# An antibody Fv against a TfoX/Sxy family protein

The target was a TfoX/Sxy family protein from Hyphomonadaceae. Its site was a largely helical surface where hydrophobic side chains lay among acidic ones.

Target sequence: MTKQDNPFHTYVEDLFANLGRIRIRKMFGGAGVYSGEDMFALIDQDQIYVKSDDALKADLVDEGGQPFEWTNPNTGKTITMSYVSLPVNALDDRDEASGWARKALDVAVQARRAKVKSPRRTTF

Starting Fv: VH: EVQLVESGGGVVQPGRSLRLSCAASGFTPSDYVMHWVRQAPGRGLEWVAVIFRYFGLPHYVDSVKGRFTISRDNSKNTLYLQMNSLRAEDTAVYFCASDPSRGKIYFYYWGQGTLVTVSS VL: DIQMTQSPSSLSASVGDRVTITCRASQSISKKLNWYQQKPGKAPNLLIFAATKLQSGVPSRFSGSGSGTEFTLTISSLQPEDFAAYYCLQIHQLPLTFGQGTRLEIK

Here is the predicted structure of the unmutated complex.
Amino acid sequence: MTKQDNPFHTYVEDLFANLGRIRIRKMFGGAGVYSGEDMFALIDQDQIYVKSDDALKADLVDEGGQPFEWTNPNTGKTITMSYVSLPVNALDDRDEASGWARKALDVAVQARRAKVKSPRRTTF
Amino acid sequence: EVQLVESGGGVVQPGRSLRLSCAASGFTPSDYVMHWVRQAPGRGLEWVAVIFRYFGLPHYVDSVKGRFTISRDNSKNTLYLQMNSLRAEDTAVYFCASDPSRGKIYFYYWGQGTLVTVSS
Amino acid sequence: DIQMTQSPSSLSASVGDRVTITCRASQSISKKLNWYQQKPGKAPNLLIFAATKLQSGVPSRFSGSGSGTEFTLTISSLQPEDFAAYYCLQIHQLPLTFGQGTRLEIK
């Protein structure tokens, strides 16, 4: 793991400090945020999106979060991903941000466990 | 007692730069979210920019992105707005404001404002 | 961006009148709306936060209601000091956006 001088990644590490050890890994067009093997958040254009199921998405949207949309550059199609941005009041509050991140990590852990136990089962 | 006092307003020509200051007393600015809000003469309020307590996370209204920079110097308890490439539509009274409670009340404390006039 | 549409833009009323100012959001903002009063030459003052909650020191003739997309500020019996401009502000998402304001003038 290479510690690099990216101000936004440093900010994200500080913001989620109450979650414990996390890793930020550069990805296509952005970065993924991990606890162990579980990606619970992503970074795109200096915005933070946390992994969400339907219930967490509803809670985040009610607090001002916006679902992450990705547009395929080749087709022009837009899809809504299972990630939702952090609410404004969490962007400057470690306890609020880590609270949302812990819920997102639980979603990511449950998704990984569901794949191991029953890989053919899909709930989209 | 919390006080916010803006300064640095004046008359400037289009394309010029100006730096506004907001001196804070009665609290430590690094413990608060700080904003700039402007009001054109005879017009409504417009939010301009925010700086959070964490270094390097400012946000701006689209009309000022790339031209304005919000910053602070915690050693001087002072908030700044660096305004470059000024336009006539930037003419306004500029207020600084603080958010004393996380996530509940925005713009609880206000300064008196400082007038910026951009005209030839 | 969330557009806030405030009505009326101006209003003439007499002392003792009940007045109602409305603010409509272009999308749901839950209860993340504040109301401000601004007197000429002065900074705004917070009246109502979280759509319905009265700020400390604000007279009880002021009240707020609404959730989602429709919000109302009511002054139950207008006093001479209430002639001012009034603004709503959504705090749901960045950028933060004000309504265009309502000027309340003496009739």

Structures and shifts in binding alike were computed, and none was checked by experiment. Numbering is sequential along each chain and follows no antibody scheme. Binder residues are marked heavy or light, and unmarked residues are the target's. Each step was made from, and compared with, the reference, meaning the best design so far.

## Around the combining site

The first step paired heavy R102W in CDR-H3 with light S30Y in CDR-L1. The starting Fv could not be placed reliably on the target, so the old residues had no assignable contacts. Predicted affinity fell. The mutant's placement was just as uncertain, leaving no structural explanation.

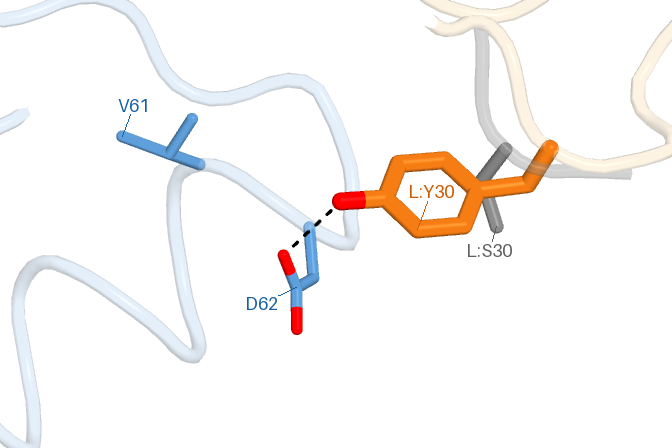
Light S30Y with target Val61 and Asp62, with the old side chain in gray, the new one in orange and target residues in blue. Only one of the repeated predictions is pictured each time, with dashes for its possible hydrogen bonds; the discussion ignores those that don't recur across predictions.

Step 2 combined heavy F52N in CDR-H2 with light Q93G in CDR-L3, again at residues with unknown partners. This variant was predicted to bind more weakly. It too lacked a dependable pose, and the starting Fv remained the reference.

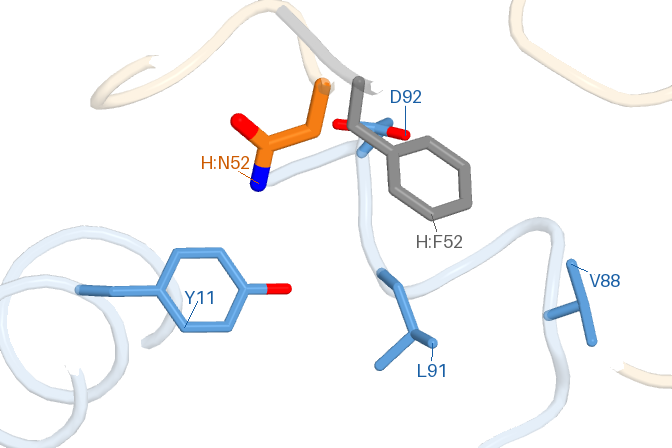
Heavy F52N with target Tyr11, Val88, Leu91 and Asp92.

Heavy F52D/Y54M replaced two CDR-H2 aromatics whose contacts were likewise undefined. Predicted affinity was lower, and no trustworthy complex emerged to show why.

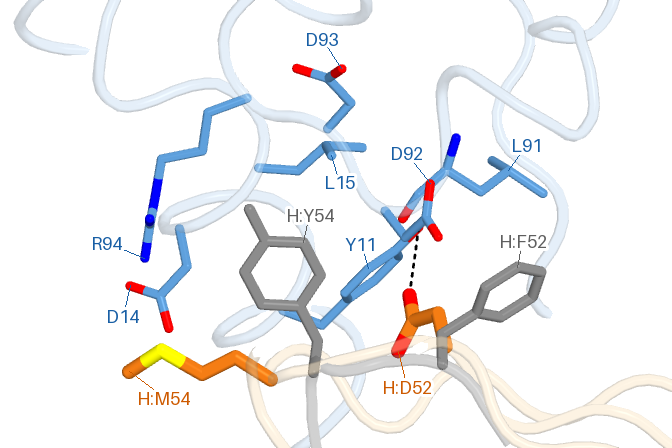
Heavy F52D/Y54M with target Tyr11, Asp14, Leu15 and Leu91 through Arg94.

Step 4 put heavy K104R in CDR-H3 and light L96F in CDR-L3 into the still unplaced Fv. Predicted affinity rose sharply, and this became the reference. In the now defined complex, light Phe96 rested against Val88, while heavy Arg104 had no persistent partner. An aromatic ring covering a valine is a plausible anchor, though this step did not separate the two mutations.

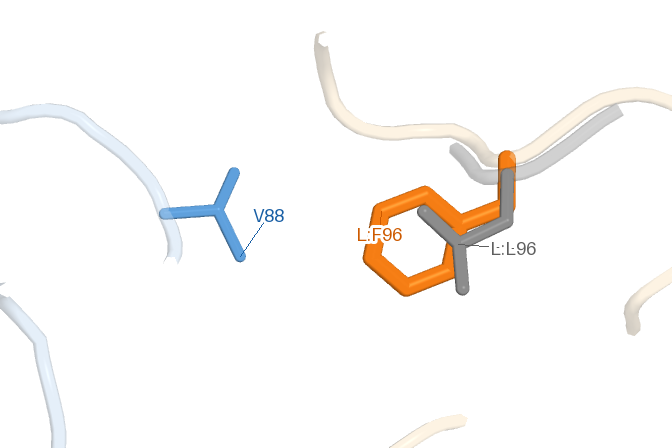
Light L96F with target Val88.

## CDR-H2 and the Val88 patch

Heavy F55Y added a hydroxyl to a CDR-H2 ring that lay against Pro7. Predicted affinity was essentially unchanged, and the reference stood. The tyrosine contacted Tyr11, Asp14, Leu15 and Asp92 and hydrogen-bonded to Arg94. The cost of stripping water from these polar groups may have offset the wider contact.

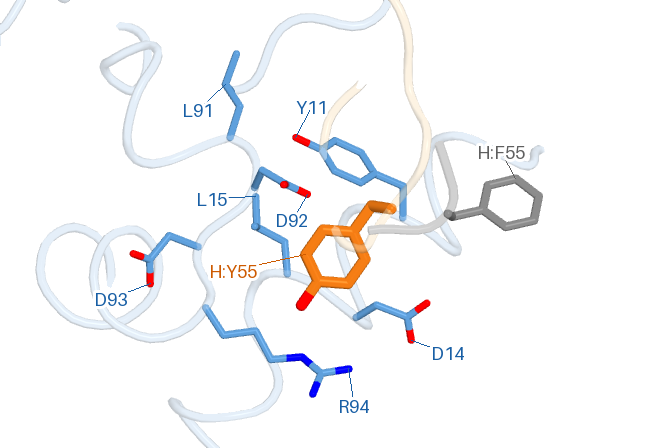
Heavy F55Y, with the old binder laid onto the new pose, among target residues including Tyr11, Asp14, Asp92 and Arg94.

Light F96M exchanged the ring on Val88 for a flexible side chain. The variant was expected to be a weaker binder. Methionine only grazed Val88, although heavy Phe55 gained contact with Thr10 and light His92 hydrogen-bonded to the Gly64 backbone. This suggested that Val88 was better covered by a broad, rigid ring than by an aliphatic chain.

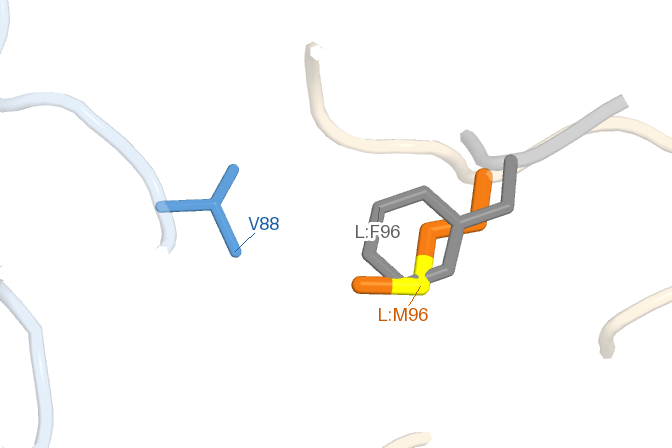
Light F96M with target Val88.

Step 7 was heavy V33A/Y54I. The CDR-H1 valine had brushed Asp92, and the CDR-H2 tyrosine had lain against Tyr11, Asp92 and Arg94. The pair was predicted to bind more tightly and was carried forward. Heavy Ile54 kept those partners, added Asp93 and made a hydrogen bond from its backbone to Asp92, which heavy Ala33 still only brushed. Heavy Phe55 gained Thr10, heavy Phe52 lost Val88, and heavy Arg53 drew near the like charge of Arg94. Smaller side chains may have let the loop settle onto Asp92, but neither mutation was tested alone.

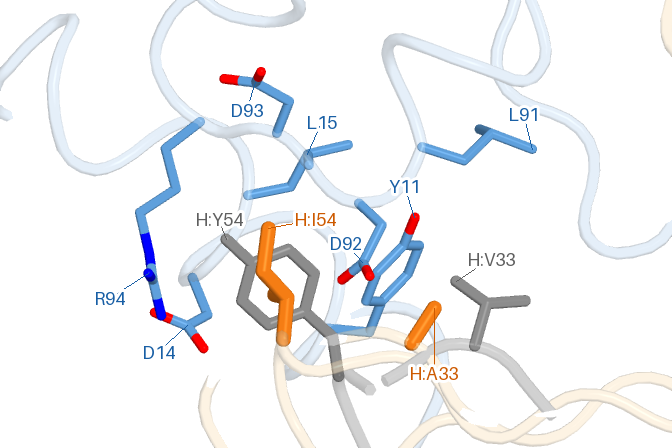
Heavy V33A/Y54I with target Tyr11, Asp14, Leu15 and Leu91 through Arg94.

Heavy F52I altered the residue lying over Leu91 and Asp92. Predicted affinity fell. Isoleucine retained both partners, but heavy Ile54 lost Tyr11, heavy Phe55 lost Thr10, and heavy Arg53 moved away from Arg94. The phenylalanine probably helped position the rest of the loop.

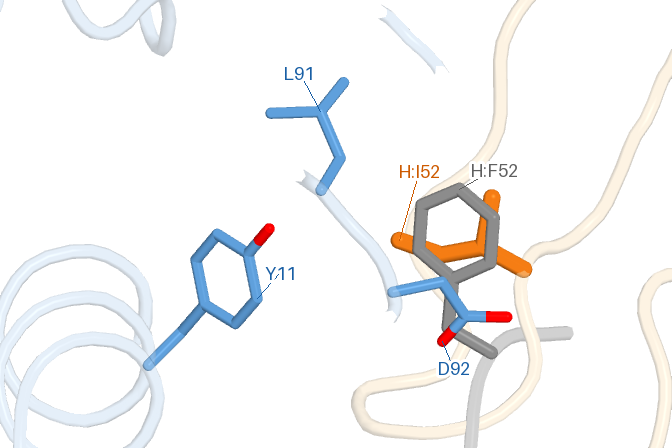
Heavy F52I with target Tyr11, Leu91 and Asp92.

Further along CDR-H2, heavy L57N put an amide where leucine had touched Phe8 and Tyr11. Predicted affinity held about level, and leucine stayed. The asparagine hydrogen-bonded to Asp46 instead, apparently an even trade of hydrophobic contact for polar.

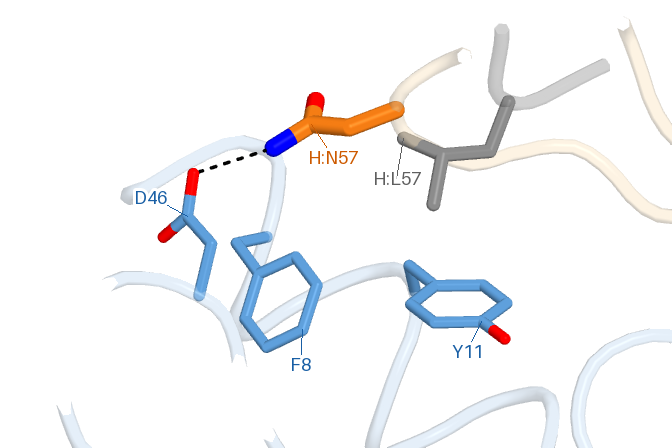
Heavy L57N with target Phe8, Tyr11 and Asp46.

## The Glu63 edge and the Tyr11 helix

Light K32H changed a CDR-L1 lysine that lay against Glu63, formed a salt bridge with it and hydrogen-bonded to its backbone. Predicted affinity was higher, and the histidine joined the reference. It kept only the packing against Glu63, while heavy Arg104 took up a salt bridge to that residue and heavy Leu57 lost Phe8. A compact ring may cost less to immobilize and desolvate than lysine. The arginine's bridge did not persist in later models, so it was a doubtful explanation.

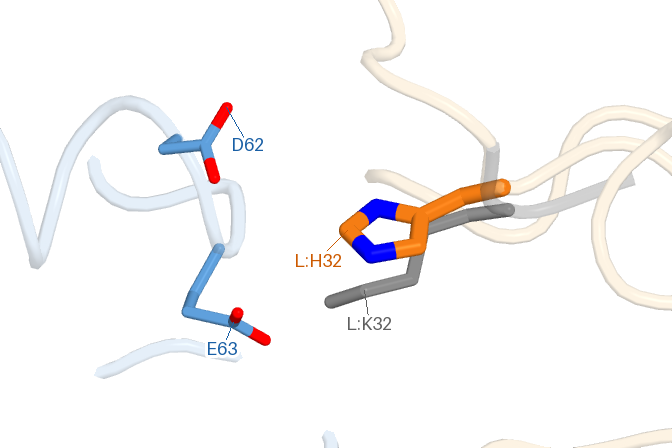
Light K32H with target Asp62 and Glu63.

Heavy F55G removed the CDR-H2 ring that by then sat against Tyr11 and Asp14. The result was expected to be a stronger binder and became the reference. Glycine scarcely reached Tyr11, but heavy Ile54 gained Asp14 and heavy Leu57 recovered Phe8. With tyrosine no better than phenylalanine here, the likely benefit was room or backbone freedom for the neighbors to approach the helix.

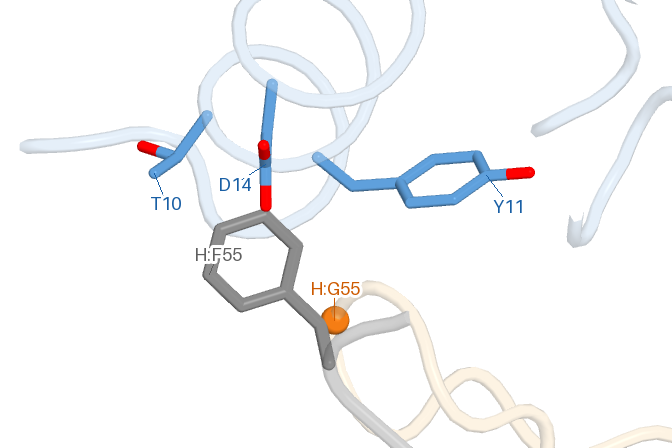
Heavy F55G with target Thr10, Tyr11 and Asp14.

## Around Asp92 and Asn89

Step 12 was heavy R53K/S101R. Heavy Arg53 lay against Asp92, near Arg94, with hydrogen bonds involving both its own backbone and that of Asp92. Heavy Ser101 in CDR-H3 had no stable contact. Predicted affinity hardly moved, and neither mutation was kept. Lysine preserved the packing and the bond from its own backbone, while heavy Arg101 found no partner, so the essential contacts apparently survived.

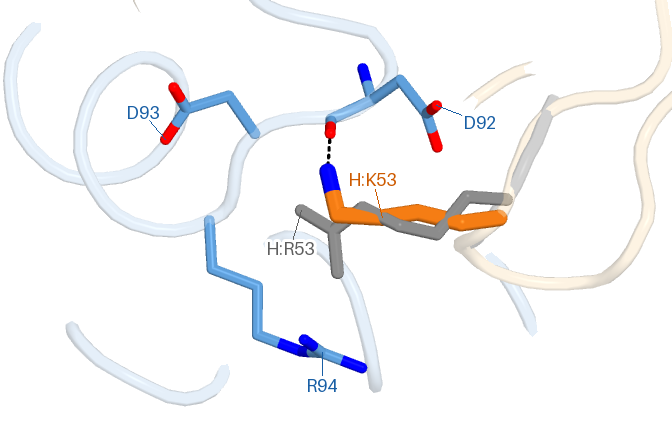
Heavy R53K with target Asp92, Asp93 and Arg94.

Heavy R53P replaced the same Asp92-bound arginine with proline. Predicted affinity fell steeply. Proline still touched Asp92, but the hydrogen bonds were gone. Heavy Ile54 also lost its backbone bond to Asp92 and its contact with Asp93, and heavy Leu57 shifted from Tyr11 to Asp46. Proline has no amide hydrogen and restricts the backbone, so it probably both removed a donor and distorted the loop.

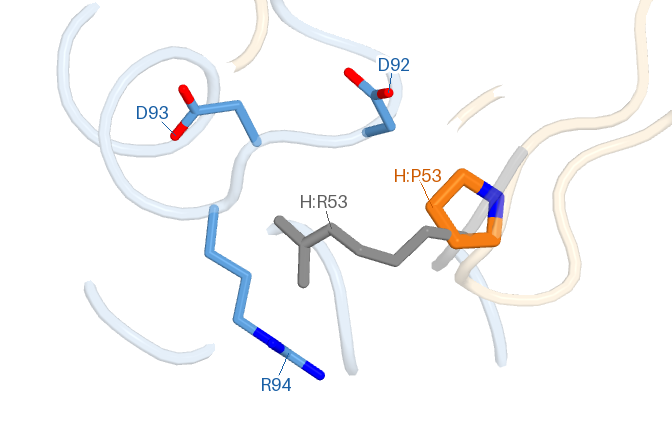
Heavy R53P with target Asp92, Asp93 and Arg94.

Heavy M34L/R53K revisited that arginine together with a CDR-H1 methionine that made no lasting target contact. Predicted affinity was about the same, so the reference was retained. Heavy Leu34 also stayed out of the interface. Lysine kept both kinds of hydrogen bond and added a salt bridge to Asp92, suggesting that backbone bonding mattered more than which basic side chain was present.

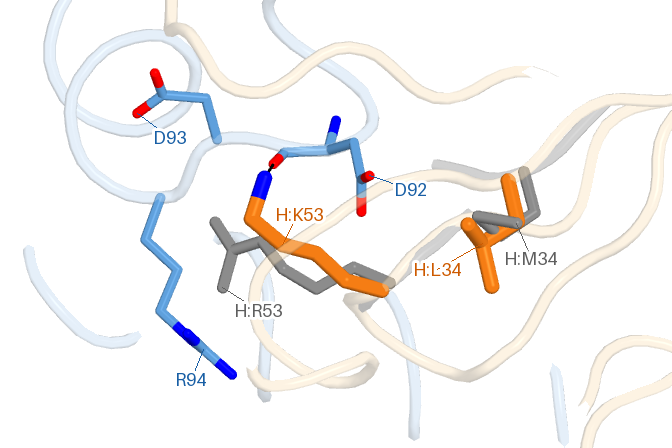
Heavy M34L/R53K with target Asp92, Asp93 and Arg94.

Step 15 joined heavy R104T with light F96R, at residues that rested on Asn89 and Val88, respectively. This Fv was predicted to bind far more weakly. Heavy Thr104 only skimmed Asp92, and light Arg96 hydrogen-bonded to Asn89 instead of covering Val88. Light Gln93 lost Gly64 and Gln66, though light His32 gained a hydrogen bond to Glu63. Placing a charge at the hydrophobic patch was a likely cause, given the earlier cost of losing this ring, but the heavy mutation may have contributed.

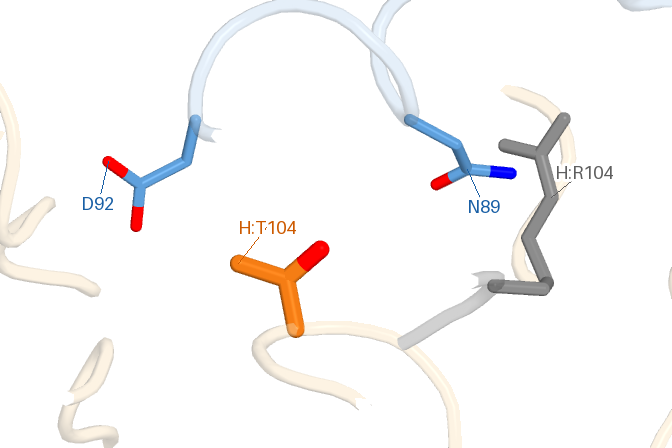
Heavy R104T, with the old binder laid onto the new pose, beside target Asn89 and Asp92.

Heavy G103L in CDR-H3 came with light I91A in CDR-L3. The old residues made only glancing contact with Asn89 and Val88, respectively. Predicted affinity was little changed, and the pair was set aside. The leucine had no regular partner, and the alanine still grazed Val88. Heavy Arg102 gained a salt bridge to Asp93 and heavy Arg104 a hydrogen bond to Asn89, both perhaps too exposed to water to add much.

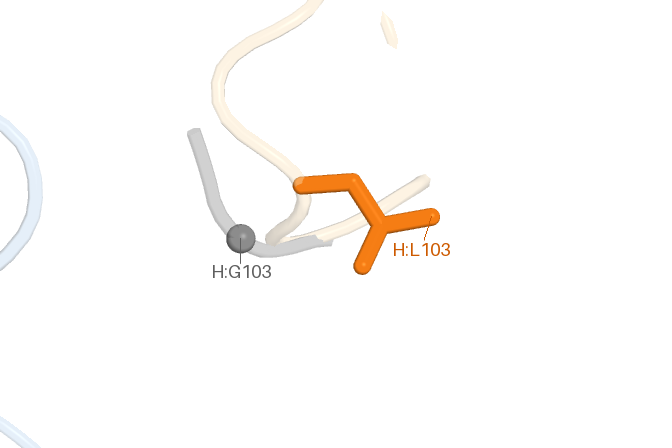
Heavy G103L, with no target residue close enough to be drawn.

Heavy A33N/F52M changed the alanine at the fringe of Asp92 and the ring over Leu91 and Asp92. Predicted affinity was lower. Heavy Asn33 contacted and hydrogen-bonded to Asp92, while heavy Met52 kept only Leu91. Heavy Arg53 and heavy Ile54 both lost their backbone bonds to Asp92, and the latter also lost Asp14. The asparagine may have competed for the carboxylate, or losing the ring may have unsettled the loop, as it seemed to with heavy F52I.

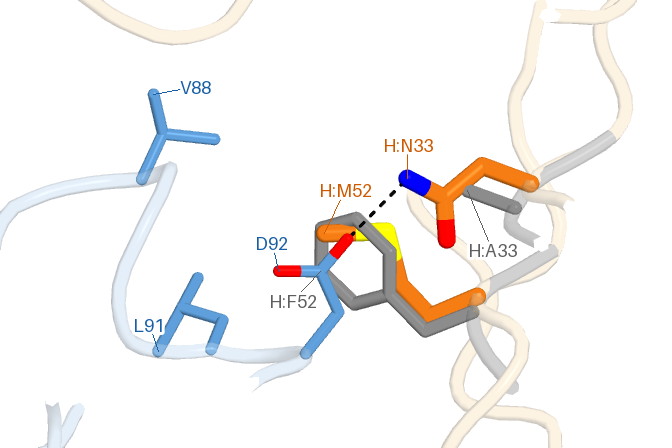
Heavy A33N/F52M with target Val88, Leu91 and Asp92.

## The interface as a whole

The best design was the reference from step 11, carrying heavy V33A/Y54I/F55G/K104R and light K32H/L96F. It had a confidently modelled interface and was predicted to bind far more tightly than the starting Fv.

Final Fv: VH: EVQLVESGGGVVQPGRSLRLSCAASGFTPSDYAMHWVRQAPGRGLEWVAVIFRIGGLPHYVDSVKGRFTISRDNSKNTLYLQMNSLRAEDTAVYFCASDPSRGRIYFYYWGQGTLVTVSS VL: DIQMTQSPSSLSASVGDRVTITCRASQSISKHLNWYQQKPGKAPNLLIFAATKLQSGVPSRFSGSGSGTEFTLTISSLQPEDFAAYYCLQIHQLPFTFGQGTRLEIK

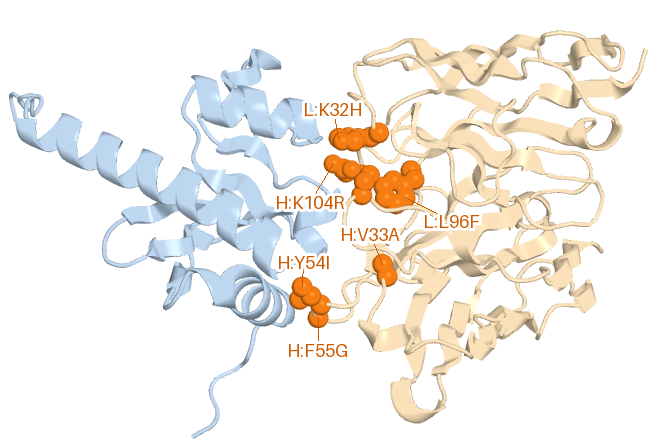
The whole final complex, with the target in pale blue, the binder in pale orange and side chains that differ from the start as orange spheres.

The predictions favored a CDR-H2 whose backbone gripped Asp92 at heavy positions 53 and 54. That went with phenylalanine at heavy 52 over Leu91, arginine or lysine at heavy 53, and a branched hydrophobic isoleucine at heavy 54, reaching from Tyr11, Asp14 and Leu15 to Arg94. Glycine was preferred at heavy 55, and a small alanine accompanied these at heavy 33. Heavy 57 accepted either leucine on Phe8 and Tyr11 or asparagine toward Asp46.

On the light chain, the predictions favored an aromatic ring at light 96 over Val88 and histidine rather than lysine at light 32 against Glu63. Light Leu94 also covered Val88, light Ser30, light His92 and light Gln93 lined the stretch from Asp62 to Gln66, and heavy Arg104 rested on Asn89.

The changes to avoid were proline at heavy 53, loss of the ring at heavy 52 or light 96, and possibly a competing polar group at heavy 33. Extra hydrogen bonds and salt bridges did not reliably raise predicted affinity, which seemed to depend more on keeping Val88 covered and the heavy-chain backbone seated on Asp92.